# Fitting a minibinder to an Lrp/AsnC family regulator

The target is an Lrp/AsnC family transcriptional regulator, or possibly one domain of it. Its site consists of strands with neighbouring loops and a helix, which an 88-residue helical minibinder initially meets through its N-terminal loop and first two helices.

Target sequence: MDKPMQKYLVLIKTRPGRGGEFWEDFQKIPDQPMNGVSIESSWSLYGYWDFLLLFQADSNENSLHFIGEVLRKVRGIAKTSTSPMTALKKFGKM

Starting binder: NLEYARVASSEGAEALGLLVLEFALQRLEGSRDEETVDELVSLLKSMERILRQFPDLQKSARFLRKMARMVEEDPEAALQELRDFFNN

Here is the predicted structure of the unmutated complex.
Amino acid sequence: MDKPMQKYLVLIKTRPGRGGEFWEDFQKIPDQPMNGVSIESSWSLYGYWDFLLLFQADSNENSLHFIGEVLRKVRGIAKTSTSPMTALKKFGKM
Amino acid sequence: NLEYARVASSEGAEALGLLVLEFALQRLEGSRDEETVDELVSLLKSMERILRQFPDLQKSARFLRKMARMVEEDPEAALQELRDFFNN
């Protein structure tokens, strides 16, 4: 039985004045940046956090490879907070 | 800030809102210190702003706004509310 893709939510804080560098590098990341990893969506945020990234990986090991080898190379990041999302129960309609 | 993410549908936006709520639950179970609270309130307000752009998600947006206020005013109560939300 194949393991389903696991979702990971990443919150990103950029360094003051470095949002342009971050965005320049981030836009170059393809939707499938490596085998077993797929970027689902990203959003520019207002307030403390500057960006939200949602990606899927077929294993925790591949999620760590993406974070450490792709995301780490993006300039201008001050802080990240990554959380694996547990099996998301579909509530139906909110 | 400019919105650059592509959100194709209200269904996609609502699914993201549910993930943000799950994230908030996980973080509040680990810590309710001031930094965690401030970061979550900011995230929930941003998510409410996104959902508010969709006419069919106004109820969901109001829920996110309620949760942001609750996290800010009483993180322990917010934690319990999120537990109830995901357990029902």

All structures and binding changes here are computational predictions, not experimental observations. Each variant is built on and compared with the reference, meaning the best design so far. Replacements are always in the binder.

## The rim and the strand face

Q: Binder Y4 rests against target W23, and binder R27 hydrogen-bonds to target S81. Is Y4->F/R27->K predicted to strengthen or weaken binding?

A: Neither; predicted binding stays about the same, and the start remains the reference. Both new side chains only graze the target, suggesting that the original contacts contribute little.

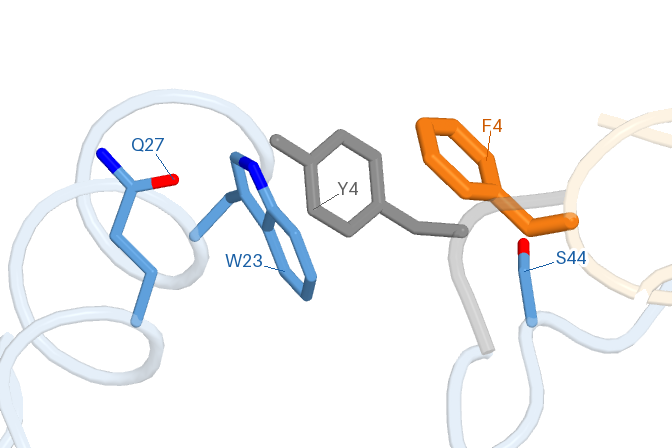
Y4->F near target W23, Q27 and S44, with the old side chain gray, the new one orange and target residues blue. These views use one predicted model apiece and draw its polar contacts as dashes; a bond that most other predictions lack is treated as absent in the text.

Q: S60, in binder helix 3, just brushes target M94. Would S60->E help or hurt the modelled interaction?

A: It helps, and this variant becomes the reference. Binder E60 and L64 now both lie against target F91. The longer glutamate probably extends the interface by offering its methylene groups to that ring.

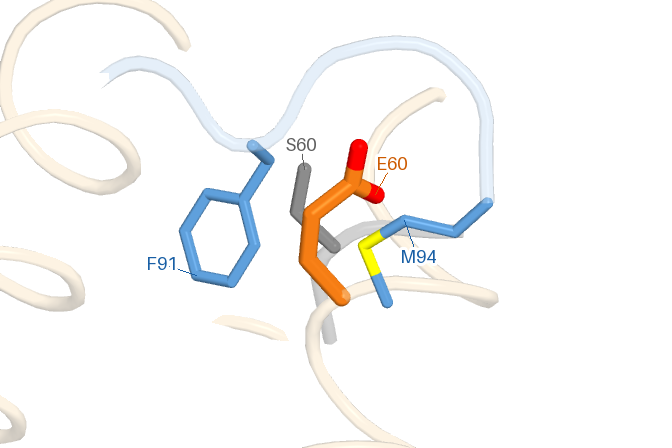
S60->E beside target F91 and M94.

Q: Binder F23, in helix 1, covers target L9, L11 and S83, while binder K59 grazes target M94. Does F23->D/K59->V lose or gain predicted affinity?

A: It loses a great deal and is set aside. The binder can no longer be placed reliably, so its contacts are unknown. Putting a charge against two leucines is the likelier cause, though neither replacement is tested alone.

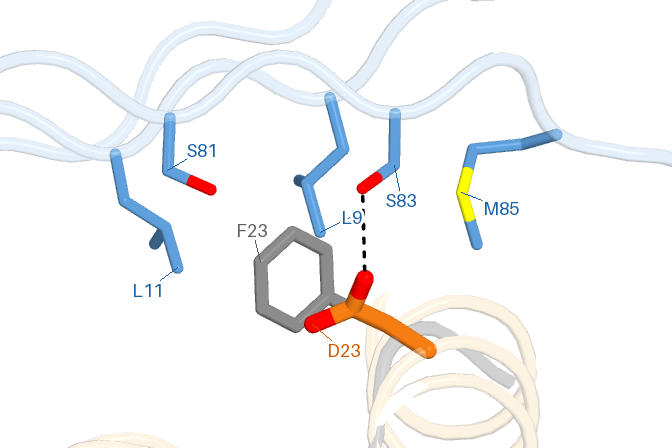
F23->D with target L9, L11, S81, S83 and M85.

## The N-terminal loop and nearby helix

Q: L2, in the binder's opening loop, has no lasting target contact in this reference. Does L2->N make a better binder in the model?

A: No, it is about the same, and the reference stands. Asparagine also finds no steady partner, which may explain the indifference.

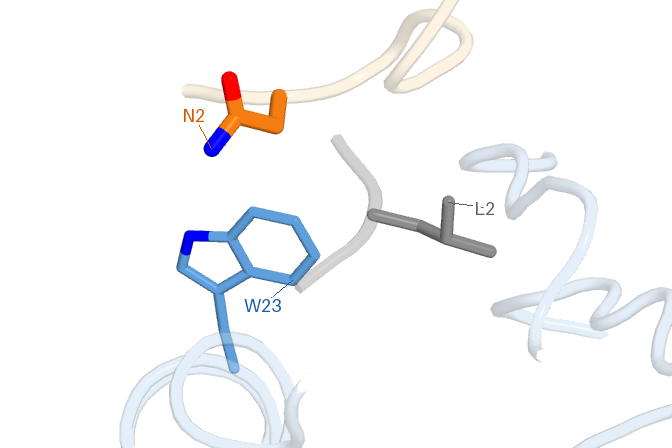
L2->N near target W23, with the old binder laid onto the new pose.

Q: Binder V7, in the same loop, has no steady partner, while A-to-L differences in size matter for how far a side chain reaches, and L16 of helix 1 reaches target W43 and L52. Is V7->N/L16->A expected to strengthen or weaken binding?

A: It is predicted to strengthen it greatly, giving a new reference. Binder N7 hydrogen-bonds to target D31 and the E40 backbone and touches S41. Its neighbour R6 gains contacts with target W23 and F26, and binder A16 still meets target W43. Some polar contacts disappear elsewhere. An amide that anchors the loop, as valine cannot, is a plausible explanation, but the two replacements are not separated.

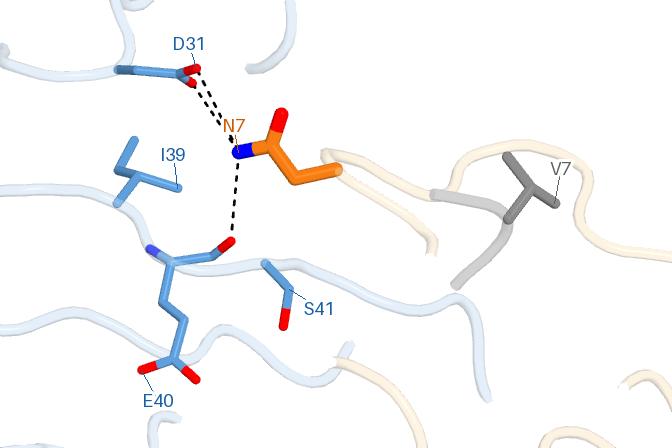
V7->N among target D31, I39, E40 and S41, with the old binder laid onto the new pose.

## Helices 1 and 2 and their surroundings

Q: Binder E22, in helix 1, lies along target M85 to A87, hydrogen-bonding to the T86 side chain and the T86 and A87 backbone. Binder S46, in helix 2, touches target L45 and Y46 and bonds to the latter's backbone. Would E22->Y/S46->Y help or hurt?

A: It hurts predicted binding badly and is dropped. Binder Y22 shifts to target L88, while the other tyrosine keeps serine's neighbours. Both positions lose their hydrogen bonds, probably because bulky rings cannot put a polar group in the same place.

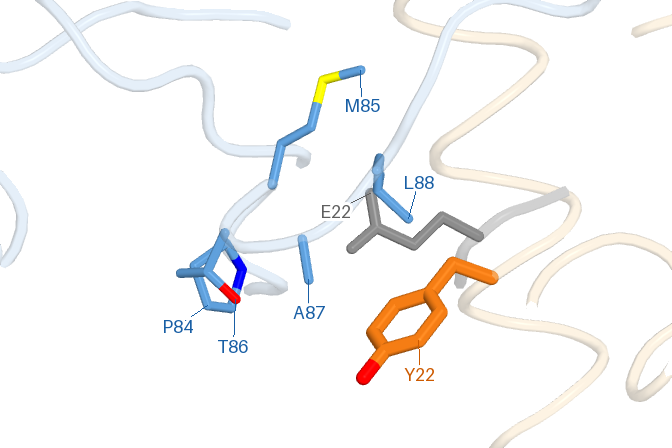
E22->Y along target P84 to L88.

Q: Binder E22 holds target T86 and A87, and E35 in helix 2 hydrogen-bonds to target Y48. Does E22->Q/E35->M lose or gain affinity against the reference?

A: It loses predicted affinity and is not kept. Binder Q22 bonds to target P84 and T86 but releases A87, while binder M35 trades its hydrogen bond for contact with target W49. A carboxylate may suit consecutive backbone NH groups better than an amide does, although either replacement could be responsible.

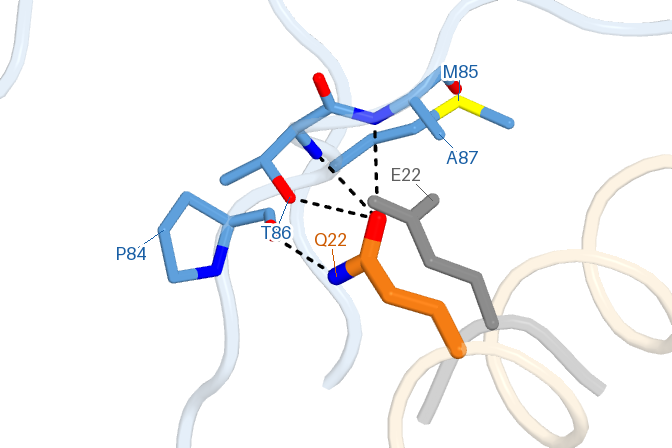
E22->Q beside target P84, M85, T86 and A87.

Q: Binder Y4 leans on target W23, and binder E22 bonds to target T86 and A87. Does Y4->E/E22->A make a better binder?

A: No, a worse one by prediction, so the reference stays. Binder E4 forms a backbone hydrogen bond with target S44, but binder A22 has no lasting contact. Losing the bonds at position 22 is the likely cost, though position 4 may contribute.

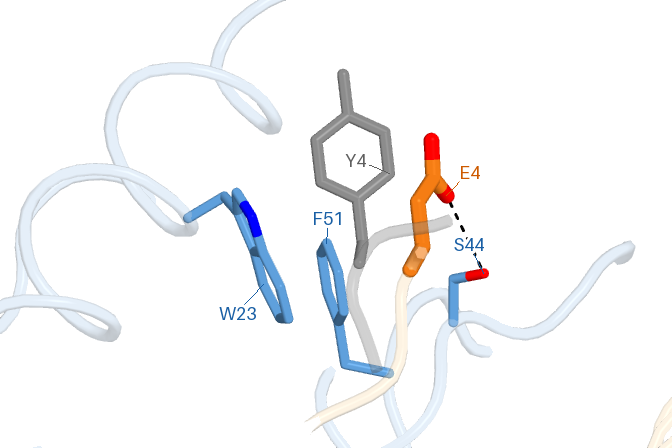
Y4->E with target W23, S44 and F51.

Q: G12 in binder helix 1 skims target W43, and binder E35 bonds to target Y48. Is G12->L/E35->M predicted to strengthen or weaken binding?

A: It is predicted to weaken it sharply and is discarded. Binder L12 presses on target E40 and S41, and binder M35 on target W49. The binder's R6 and N7 lose contacts with target W23, S42 and D31, so bulk at position 12 may displace the loop. The methionine may share the blame.

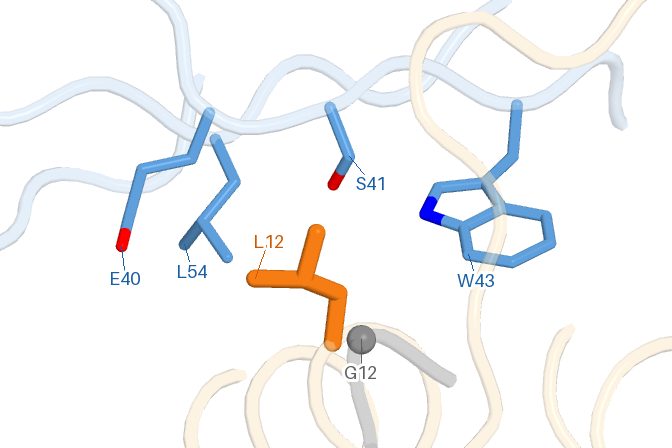
G12->L near target E40, S41, W43 and L54.

Q: Binder loop residue E3 scarcely reaches target S44, while R49 in helix 2 rests on target Y46. Would E3->L/R49->V help or hurt the computed interaction?

A: Neither, really, and the reference is unchanged. Binder L3 remains marginal and V49 has no steady partner, suggesting that arginine's contact is dispensable.

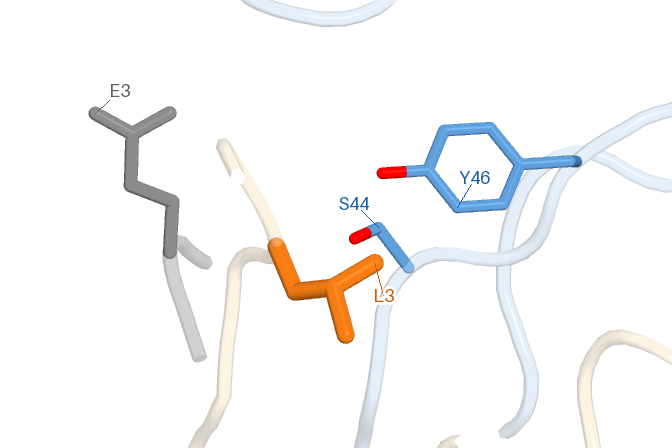
E3->L near target S44 and Y46.

Q: I50 in binder helix 2 sits against target W43. Does I50->V lose or gain predicted affinity?

A: Neither gain nor loss emerges, so isoleucine stays. Valine touches the same ring, and one carbon fewer apparently still provides enough nonpolar surface.

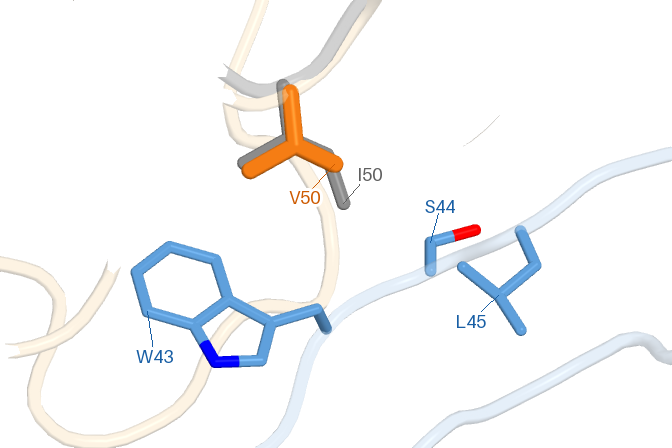
I50->V beside target W43, S44 and L45.

Q: Binder G12 lightly touches target W43, and binder S46 bonds to the backbone of target Y46. Does G12->Y/S46->W make a better binder?

A: No, a far worse one in the model, and it is rejected. No dependable bound arrangement emerges. Crowding at two tight positions would fit the earlier bulky replacements there, but no contacts are available to confirm it.

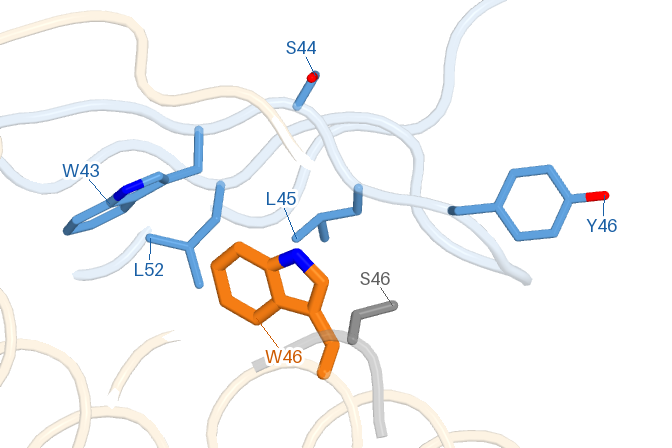
S46->W with target W43, S44, L45, Y46 and L52.

Q: In binder helix 1, L19 contacts target L54 and M85, and F23 covers target L9, L11 and S83. Is L19->A/F23->Y expected to strengthen or weaken binding?

A: It is predicted to strengthen it and becomes the reference. Binder A19 retains target M85, and binder Y23 retains target L9 and L11. Unlike aspartate, tyrosine preserves a ring over the leucines. That may explain why it is tolerated, but the contacts do not explain the gain.

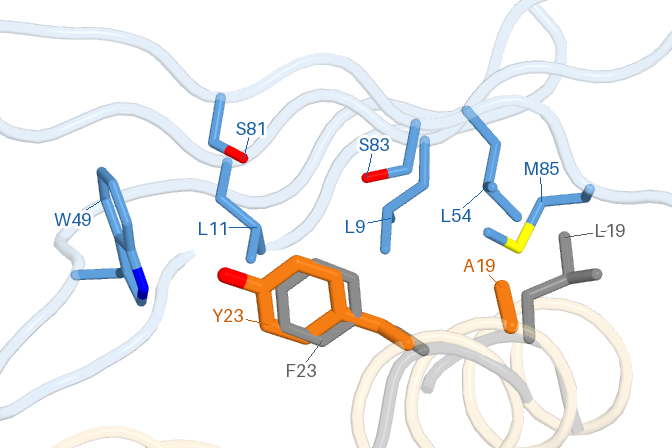
L19->A/F23->Y among target residues including L9, L11, L54, S83 and M85.

## The edges of the interface

Q: Binder E60 lies against target F91. Would E60->Q help or hurt the modelled interaction?

A: Neither, really, so glutamate stays. Glutamine keeps the contact, suggesting that reach matters more than charge here.

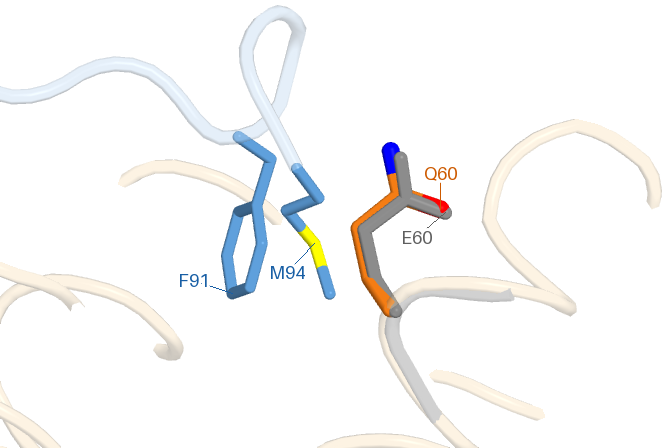
E60->Q beside target F91 and M94.

Q: Binder Y4 rests on target W23, and K59 in helix 3 brushes target M94. Does Y4->R/K59->E lose or gain affinity?

A: Predicted affinity holds level, and the reference stands. Binder R4 still meets target W23 and bonds through its backbone to target S44. Binder E59 remains peripheral, probably too far out for its reversed charge to matter.

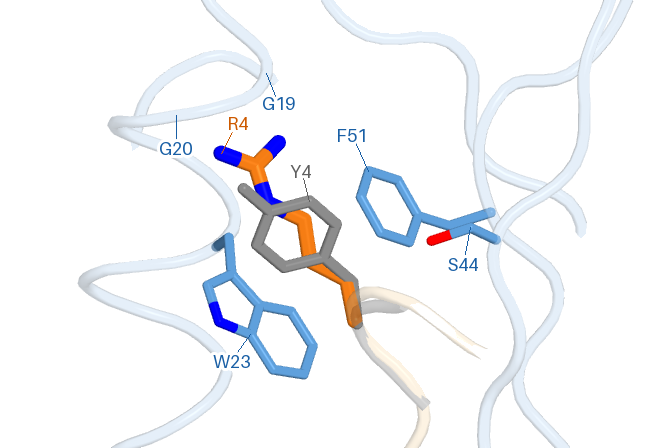
Y4->R with target G19, G20, W23, S44 and F51.

Q: Binder E3 makes only glancing contact with target S44. Does E3->P make a better binder?

A: No, the prediction is much the same, and proline is not kept. It too only skims target S44. Binder R6 loses contacts with target W23 and S42, so those alone seem not to be decisive.

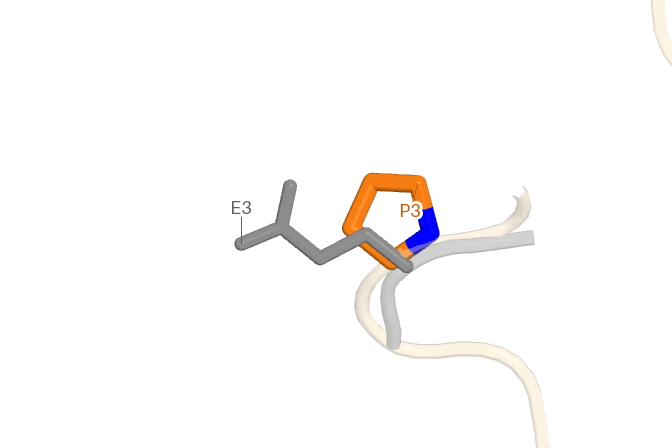
E3->P, with no target residue close enough to be drawn.

Q: F85 in binder helix 4 touches target F91. Is F85->Y predicted to strengthen or weaken binding?

A: Neither; predicted binding is similar, and phenylalanine stays. Tyrosine instead meets target K89 and M94, with a backbone hydrogen bond to K89, apparently an even exchange.

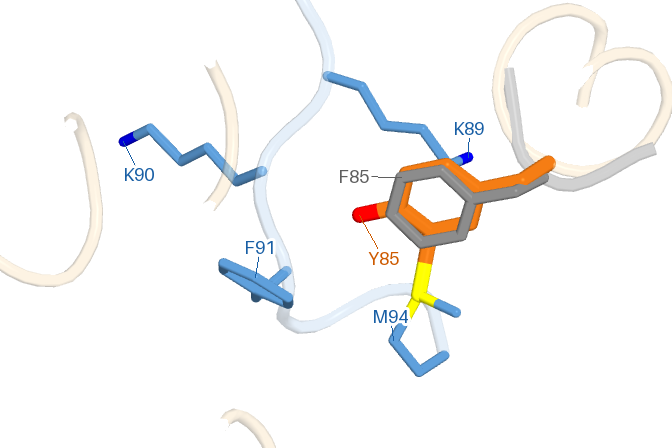
F85->Y near target K89, K90, F91 and M94.

## What this target wants

The best design carries V7->N/L16->A/L19->A/F23->Y/S60->E. It is predicted to bind far better than the start, with a confidently modelled interface.

Final binder: NLEYARNASSEGAEAAGLAVLEYALQRLEGSRDEETVDELVSLLKSMERILRQFPDLQKEARFLRKMARMVEEDPEAALQELRDFFNN

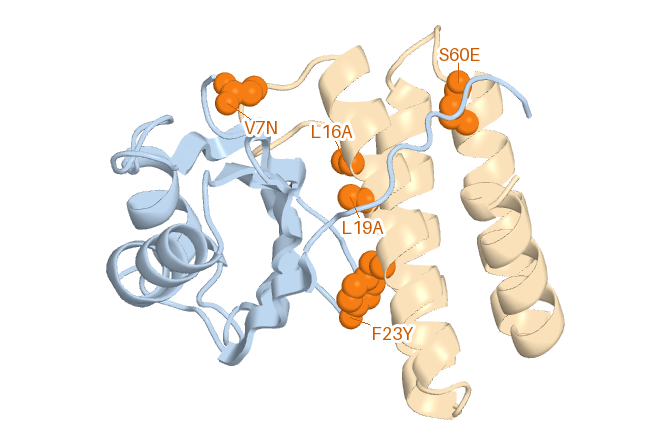
The final complex, with the target pale blue, the binder pale orange and side chains that differ from the start as orange spheres.

The predictions favor an aromatic ring at binder position 23 over target L9 and L11, and glutamate at binder position 22 to hydrogen-bond with target T86 and A87. They also favor asparagine at 7, anchoring the loop at target D31 and E40, and glutamate or glutamine at 60 to reach target F91. Small binder residues suit the close approaches: glycine at 12, alanine at 16 and 19, and serine at 46, where it bonds to the target backbone.

The predictions argue against aspartate at 23, bulk at 12 or 46, and giving up E22 or possibly E35. Binder positions 2, 3, 4, 27, 49, 50, 59 and 85 each tolerate at least one replacement. Among the preferences, only that at position 60 rests on single replacements; the others are inferred from pairs.